The site on this DUF429 domain-containing protein from Gemmatimonadetes posed a mixed chemical problem. Nonpolar and aromatic side chains lay among several arginines, on a surface built from helices, strands and loops, so a nanobody had to cover greasy patches while accommodating positive charge. Every structure here was predicted, and every verdict on binding was calculated from the modelled interface rather than measured.

Target sequence: MHDGRRFVAGIDGCKRGWVVVLLELDPDRNLADESWRVVPSFEYVLRLPEEPRFLGVDLPIGLPNVAVPGGRTCDREARRLLGRKRGSSVFAPPVRAVLSADSYTKALALNRASSRHAIGLSRQVYNLVPKLREVHDTMTPILQGRVREVHPELSFMTMNGDRPLAHSKRTAAGKAQRLALLEHHFCRLAEALDWVRSEPAGEDDVIDAYAAAWSAWRMARGRAHYIPEQLQMDSRGLRMGIWY

Starting nanobody: QVQLQESGGGLVQAGGSLRLSCAASGSDFTIIVAGWYRQAPGKEREFVAGISNNGQTFYADSVKGRFTISRDNAKNTVYLQMNSLKPEDTAVYYCAVEAASSSSTGRSWADSYEYWGQGTQVTVSS

This is the structural model for those sequences.
């Protein structure tokens, strides 16, 4: 009865929740429709009524107990693939213990104490902690069959013939590059960008969620890539890897 | 398709032991990760224990040291040995597996799917 319709989703964090881009697929996995919403928490992402087969989430899933230079193996691999200019978009996530921190000072201390390398963490990474906590309070190994980490810069690189984009998404030129790549695949992007103006989210959140959705669509078509080559797991059995 | 059949639940006194089994059946599949989850009345389903295809095991803090997960790959069966049971362990226990076609190589788990058992009741009396 429902075999003719399937959904995939791209998920990106925003100020007051999560931007969700939903792609409806026909039985041949071609794009049938696009929709979007903001939901207040990751719990709502997991309970989307469309029941997406794959959710591409633009956030680290799986956290190390010990900080090492460069982060998780998948982070180092992603940075290598993206090269000098785009590799800076790949941040090492904090160690799991940081999720219990109630201040940047405590978070920094916990991350440093996790190894003899005394590796700190940036304010930018610390600002992700509320979202990381939401994800890691609910993720289990079995959910990773459908809830999968993606990185929009790897998604865009893949859209761009395996060539990392030249400009940062924070520049007008970089935004234009990303929009042009998305417009090649999607018909309703302009509508989504209009919609987000009345939401507690930005255009860059929609752009990243669309890139994540595109990678989830590749998962449904059996074409997605995964790094690192050798599977790595955190202490809770969560696989530490990135799909694109 | 993969079907899961759970067994081994029942009533036990506090301090006692139970062993749950989860037999996976179907054609041409490989279990990537398997686990046990539990849900008490009025509560959210929670992770209990998991085991990966390389034999690495993972436990919720509330059961660590008391429960042991294991698997028999030849039988496609996953076990949960539950020792030193407490009344708060009372719940419906669900087996879940992520499985993929066994004809796969390398990234075969890219097309894996999530399967759940029907649940088995564990009741620990005080």
């Amino acid at each position: 009865m429902h075999d003719g319709r399937r959904f995939v989703a791209g998920i990106d964090g925003c100020k007051r929740g999560w931007v969700v881009v939903l792609l409806e697929l026909d039985p041949d996995r071609n794009l049938a429709d696009e929709s979007w919403r903001v939901v207040p928490s990751f719990e709502y992402v997991l309970r989307l009524p469309e029941e997406p087969r794959f959710l591409g989430v633009d956030l680290p899933i799986g956290l190390p107990n010990v900080a090492v230079p460069g982060g998780r193996t998948c982070d180092r691999e992603a940075r290598r693939l993206l090269g000098r200019k785009r590799g800076s978009s790949v941040f090492a996530p904090p160690v799991r213990a940081v999720l219990s921190a109630d201040s940047y000072t405590k978070a920094l201390a916990l991350n440093r104490a996790s190894s003899r390398h005394a590796i700190g963490l940036s304010r930018q990474v610390y600002n992700l902690v509320p979202k990381l906590r939401e994800v890691h309070d609910t993720m289990t190994p079995i959910l990773q069959g459908r809830v999968r980490e993606v990185h929009p810069e790897l998604s865009f690189m893949t859209m761009n013939g395996d060539r990392p984009l030249a400009h940062s998404k924070r520049t007008a030129a970089g935004k234009a590059q990303r929009l042009a790549l998305l417009e090649h695949h999607f018909c309703r992007l302009a509508e989504a960008l209009d919609w987000v103006r009345s939401e507690p989210a930005g255009e860059d959140d929609v752009i990243d969620a669309y890139a994540a959705a595109w990678s989830a669509w590749r998962m449904a078509r059996g074409r997605a890539h995964y790094i690192p080559e050798q599977l790595q797991m955190d202490s809770r059995g969560l696989r530490m890897g990135i799909w694109y | 398709q993969v079907q899961l059949q759970e067994s081994g639940g029942g009533l036990v006194q506090a301090g006692g032991s139970l062993r749950l089994s989860c037999a996976a059946s179907g054609s041409d599949f490989t279990i990537i990760v398997a686990g046990w989850y539990r849900q008490a009345p009025g509560k959210e389903r929670e992770f209990v224990a998991g085991i990966s295809n390389n034999g690495q095991t993972f436990y919720a803090d509330s059961v660590k040291g008391r429960f042991t997960i294991s698997r028999d790959n030849a039988k496609n069966t996953v076990y949960l040995q539950m020792n030193s049971l407490k009344p708060e362990d009372t719940a419906v226990y669900y087996c879940a597996v992520e499985a993929a076609s066994s004809s796969s190589t390398g990234r075969s788990w890219a097309d894996s799917y999530e399967y759940w058992g029907q649940g088995t009741q564990v009741t620990v009396s005080s």

Residues are numbered sequentially along each chain, without an antibody numbering scheme. The parent sequence is the best design up to that round.

## Round 1: Ala110His

Ala110His, in the binder's CDR3, was favored by the calculation and entered the parent sequence. Like alanine, histidine made a backbone hydrogen bond to target Arg148 and rested against target Trp243. Elsewhere, binder Ala96 and Arg107 stopped packing against target Ile142 and Tyr226, respectively. An imidazole may cover tryptophan better than a methyl group does, but no new contact accounted for the gain.

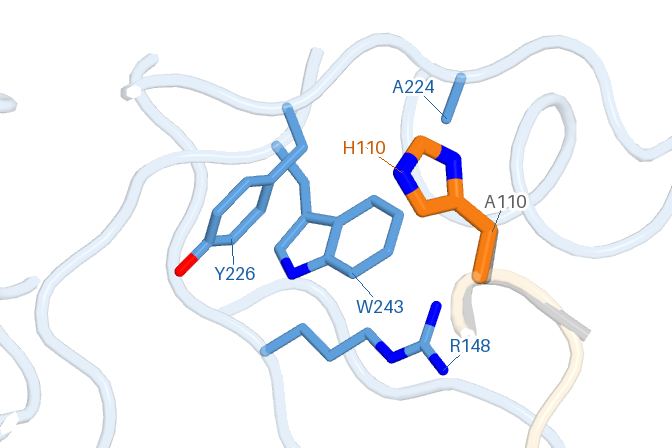
Ala110His beside target Arg148, Tyr226 and Trp243, with the old side chain gray, the new one orange and target residues blue. Throughout, dashed lines are the polar contacts of just the one model drawn; some don't hold up in repeat predictions, and the text doesn't count them.

## Round 2: Phe58Leu

Phe58Leu, in CDR2, was predicted to bind far more weakly. The phenyl ring had lain along the target loop at Ser235, Arg236 and Gly237, and with leucine the nanobody could not be placed reliably. Hydrophobicity alone seemed insufficient, perhaps because a flat ring fits against loop backbone better than a branched chain.

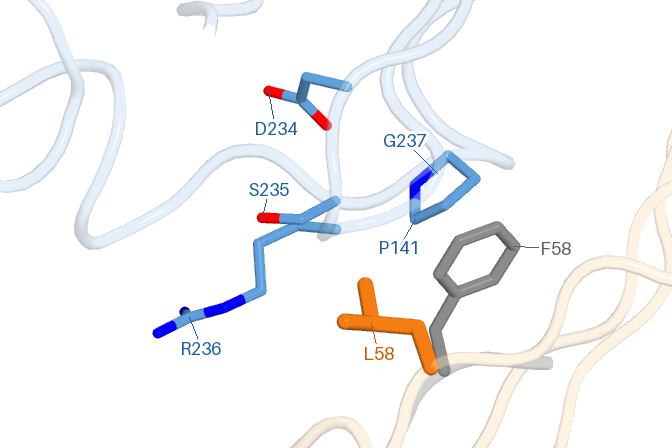
Phe58Leu, overlaid on the parent's pose, near target Ser235, Arg236 and Gly237.

## Round 3: Ile32Leu

The CDR1 substitution Ile32Leu was expected to hurt badly. Isoleucine had only grazed target Arg239, yet its isomer left the binding mode uncertain. So slight a contact did not explain the loss, although the β-branched side chain may have helped shape the binder's own loop.

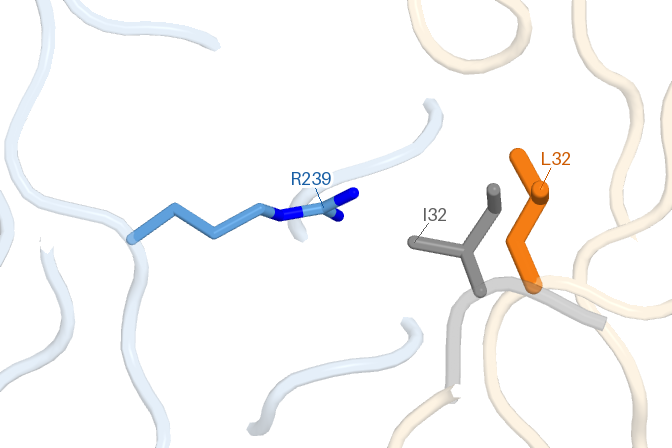
Ile32Leu near target Arg239.

## Round 4: Ser52Arg and Tyr113Phe

Together, Ser52Arg in CDR2 and Tyr113Phe in CDR3 were strongly disfavored by the calculation. Binder Ser52 had sat against target Met233, and binder Tyr113 against target Arg53, but the variant gave no dependable complex. A long cation might have been crowded beside the methionine and repelled by target Arg239, though the lost tyrosine hydroxyl could also have mattered.

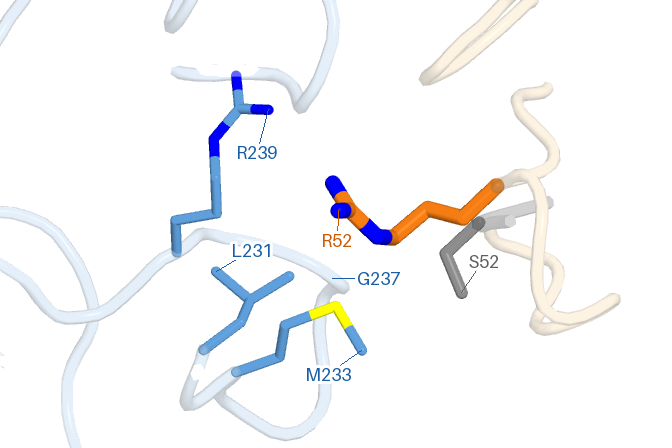
Ser52Arg among target Leu231, Met233 and Arg239.

## Round 5: His110Phe

His110Phe was predicted to be harmless but no better, so the parent sequence kept histidine. Phenylalanine preserved the backbone hydrogen bond to target Arg148 and the packing on Trp243, and also reached target Tyr226. Either ring apparently suited this aromatic patch, and the added contact brought no clear benefit.

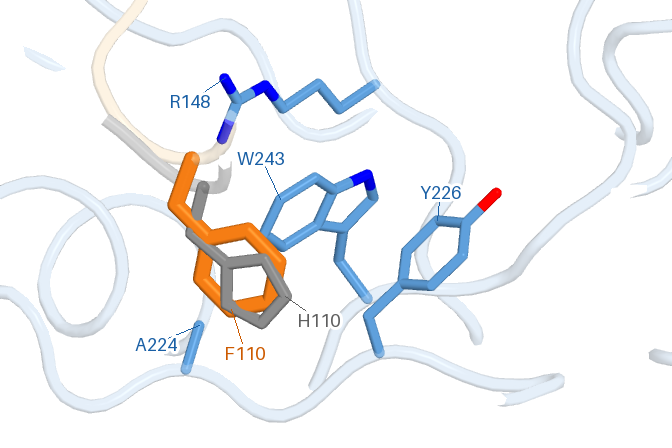
His110Phe beside target Arg148, Tyr226 and Trp243.

## Round 6: Glu98Ser and His110Phe

Combining Glu98Ser with His110Phe, both in CDR3, gave what was expected to be a much weaker binder. No convincing arrangement of the complex emerged. Because His110Phe alone had been tolerated in the same parent, suspicion fell on Glu98Ser. The glutamate had packed against target Gly145 and formed a salt bridge with target Arg239, which a short, neutral serine could not replace.

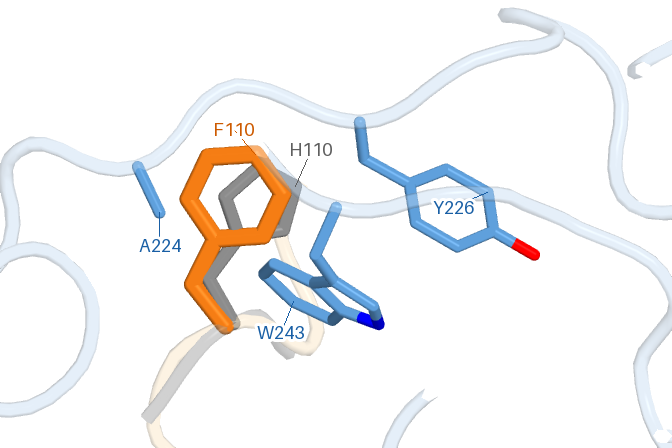
His110Phe, one substitution of this pair, near target Ala224, Tyr226 and Trp243.

## Round 7: Ser112Asp and Tyr113Asn

The CDR3 pair Ser112Asp and Tyr113Asn was predicted to be very harmful. Both original residues had engaged target Arg53, serine through a backbone hydrogen bond and tyrosine through packing, and the variant's placement was unreliable. Adding an acid near arginines was evidently not enough. Aspartate may have disturbed the loop, or asparagine may have been too short to reach, but the effects could not be separated.

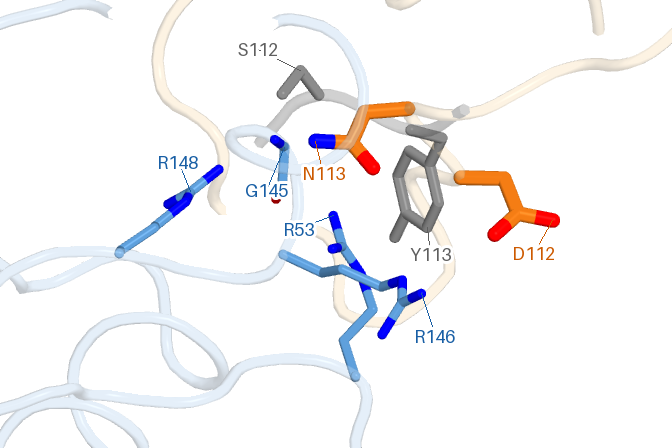
Ser112Asp and Tyr113Asn, overlaid on the parent's pose, near target Arg53, Arg146 and Arg148.

## Round 8: Val97Met and Tyr113Glu

With Val97Met and Tyr113Glu in CDR3, the nanobody was predicted to bind more tightly, and both were carried forward. Glutamate replaced the tyrosine's packing on target Arg53 with a salt bridge, while methionine, like valine, only brushed target Ile142.

Other binder contacts shifted too. Framework Tyr37 traded its hydrogen bond to target Thr140 for one to the backbone of Ile142, while binder Phe47 and Phe58 gained packing on target Pro141 and Met233, respectively. Charge pairing was a plausible contributor, but neither substitution was tested alone.

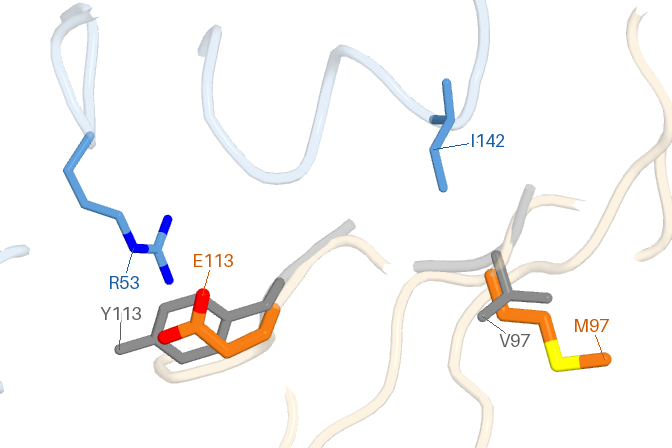
Val97Met and Tyr113Glu with target Ile142 and Arg53.

## Round 9: Phe58Asn

The calculation heavily disfavored Phe58Asn. In this parent the ring had covered target Met233, Arg236 and Gly237, and without it no trustworthy complex was found. A small polar amide presumably could not supply the broad, flat surface that leucine had also lacked.

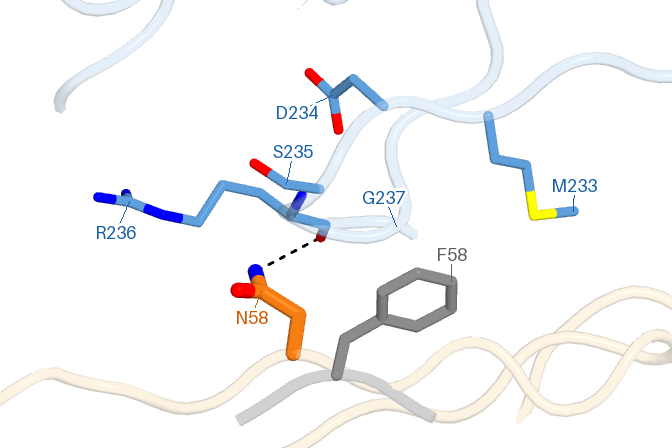
Phe58Asn beside target Met233, Arg236 and Gly237.

## Round 10: Ala96Tyr and Ser112Gln

Ala96Tyr with Ser112Gln, both in CDR3, was expected to hurt severely. Binder Ala96 had been back against target Ile142 in the parent, and binder Ser112 had made its backbone hydrogen bond to target Arg53. Enlarging both left the nanobody without a well-defined position. Crowding at either spot was a reasonable, unproven explanation.

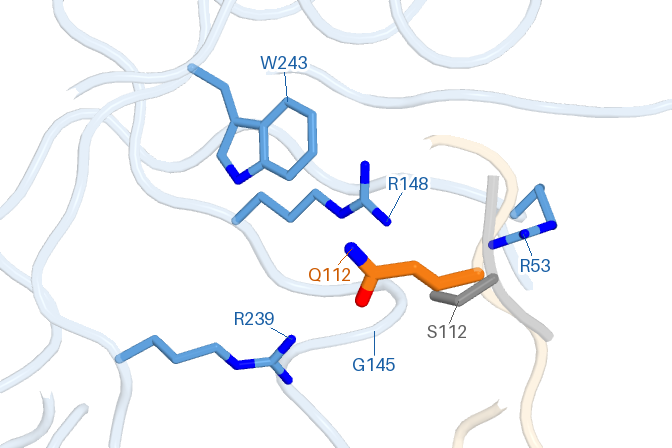
Ser112Gln, overlaid on the parent's pose, near target Arg53, Arg148 and Trp243.

## Round 11: His110Ala

The reversion His110Ala was predicted to bind more weakly, and histidine stayed. Alanine still touched target Trp243, but the backbone hydrogen bond to target Arg148 disappeared. Since alanine had made that bond in the starting design, histidine was not strictly required for it. More likely a ring, whether histidine or phenylalanine, helped seat this part of CDR3.

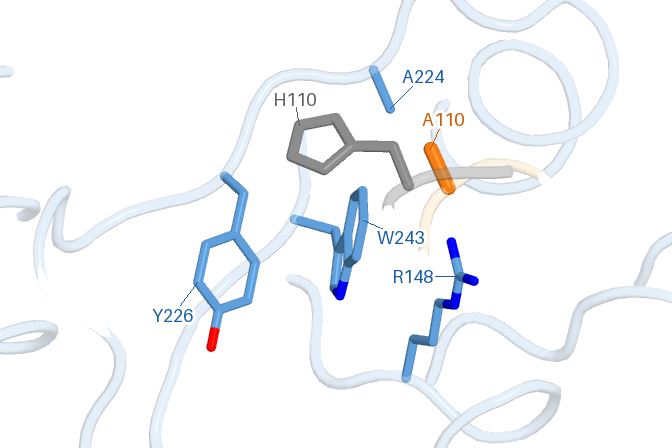
His110Ala beside target Arg148, Tyr226 and Trp243.

## Round 12: Val33Ile and Ser52Gly

Val33Ile in CDR1 and Ser52Gly in CDR2 were expected to help, and both joined the parent sequence. Isoleucine kept valine's contact with target Pro141 and extended to target Met233. Serine had packed against that methionine, whereas glycine hardly met it. The pair may have worked as an exchange, with glycine making room for a more hydrophobic partner, although neither could be credited separately.

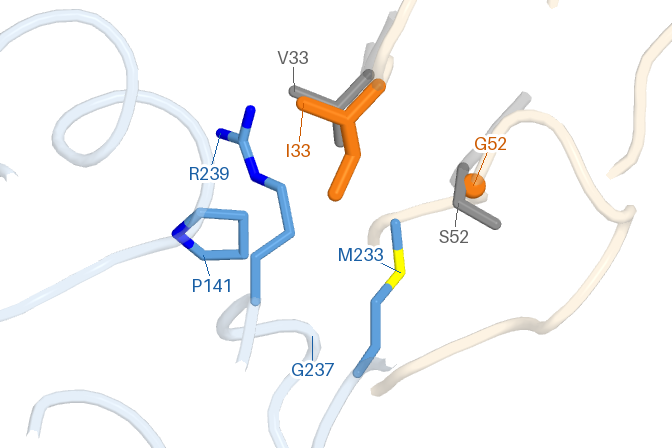
Val33Ile and Ser52Gly near target Pro141 and Met233.

## Round 13: Asn53Ile and Phe58Asn

The CDR2 combination of Asn53Ile and Phe58Asn was expected to be a far weaker binder. Binder Asn53 had made no persistent target contact, whereas Phe58 had spanned target Met233, Ser235, Arg236 and Gly237. The variant could not be positioned with confidence. Phe58Asn had done comparable damage alone in an earlier parent, so little could be concluded about the isoleucine.

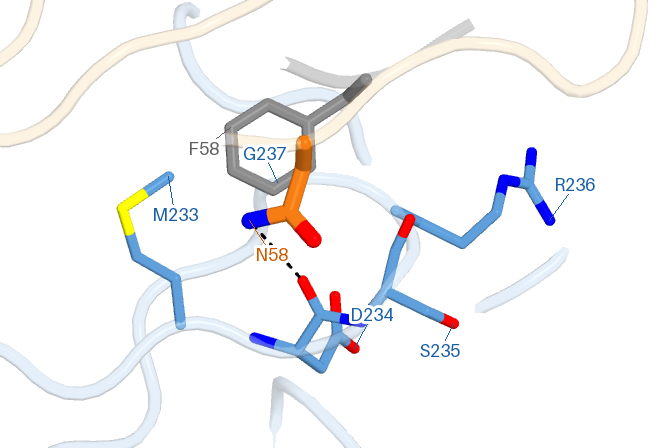
Phe58Asn, one substitution of this pair, beside target Met233, Ser235, Arg236 and Gly237.

## Round 14: Glu114Trp

Glu114Trp, in CDR3, was predicted to be highly harmful. Glutamate had packed against target Ile142 while forming a salt bridge with target Arg146, and tryptophan yielded no credible binding mode. The indole removed the complementary charge and may also have been too bulky beside the helix.

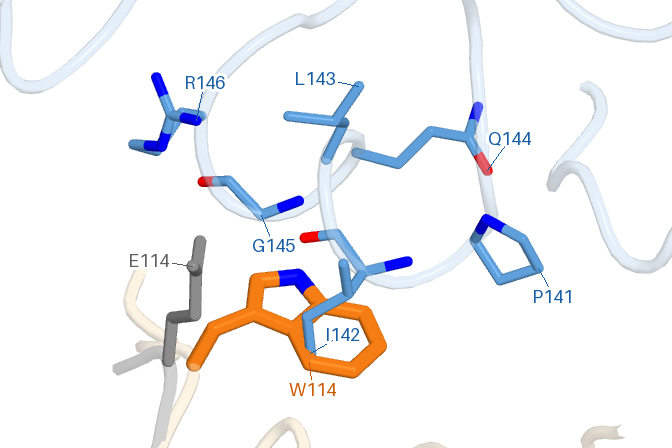
Glu114Trp, overlaid on the parent's pose, near target Ile142 and Arg146.

## Round 15: Phe58Tyr and Ala96Phe

Phe58Tyr in CDR2 with Ala96Phe in CDR3 was sharply disfavored by the calculation. The parent's Phe58 had lain on the target loop around Arg236, and its Ala96 on target Ile142, but the variant's orientation was left in doubt. As in round 10, a ring at position 96 may have been too large. The added hydroxyl at position 58 was never tested alone, so its role remained open.

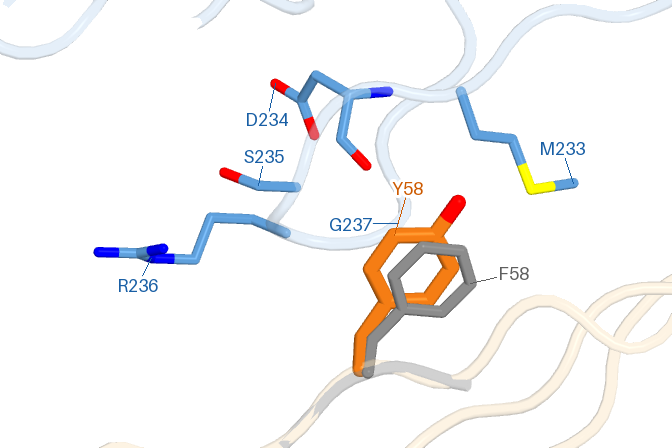
Phe58Tyr, overlaid on the parent's pose, near target Met233, Ser235, Arg236 and Gly237.

## The resulting design

The best design came from round 12 and carried Val33Ile, Ser52Gly, Val97Met, Ala110His and Tyr113Glu. It was predicted to bind far more tightly than the starting nanobody, with a confidently modelled interface.

Final nanobody: QVQLQESGGGLVQAGGSLRLSCAASGSDFTIIIAGWYRQAPGKEREFVAGIGNNGQTFYADSVKGRFTISRDNAKNTVYLQMNSLKPEDTAVYYCAMEAASSSSTGRSWHDSEEYWGQGTQVTVSS

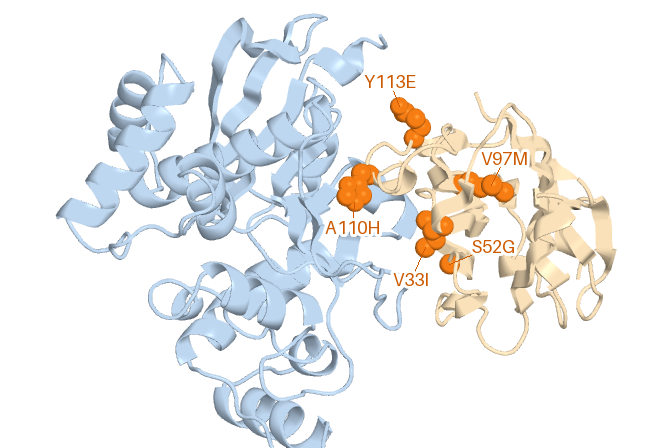
The whole final complex, with the target pale blue, the binder pale orange and side chains that differ from the start as orange spheres.

## What the target wanted

The predictions favored close nonpolar packing over the target's Thr140–Ile142 stretch, supplied by binder Ile33, Tyr37, Phe47, Ala96 and Trp116, with Tyr37 also hydrogen bonding to the backbone. On the loop around target Met233 and Arg236, they preferred phenylalanine at binder position 58, alongside Ile33 paired with Gly52. The aromatic patch at target Tyr226 and Trp243 was covered by binder Trp109 and suited a ring at position 110.

Among the arginines, the calculations favored keeping binder Glu98 opposite target Arg239 and Glu114 opposite Arg146, along with backbone hydrogen bonds from binder His110 to target Arg148 and Ser112 to target Arg53. Binder Glu113 arrived in a favored pair, but its salt bridge was not a clear feature of the final model.

The predictions argued against replacing the Phe58 ring with leucine or asparagine, removing the acid at position 98 or 114, or swapping binder Ile32 for leucine. Larger side chains at binder positions 52, 96 and 112 also looked risky, although that evidence came only from paired substitutions.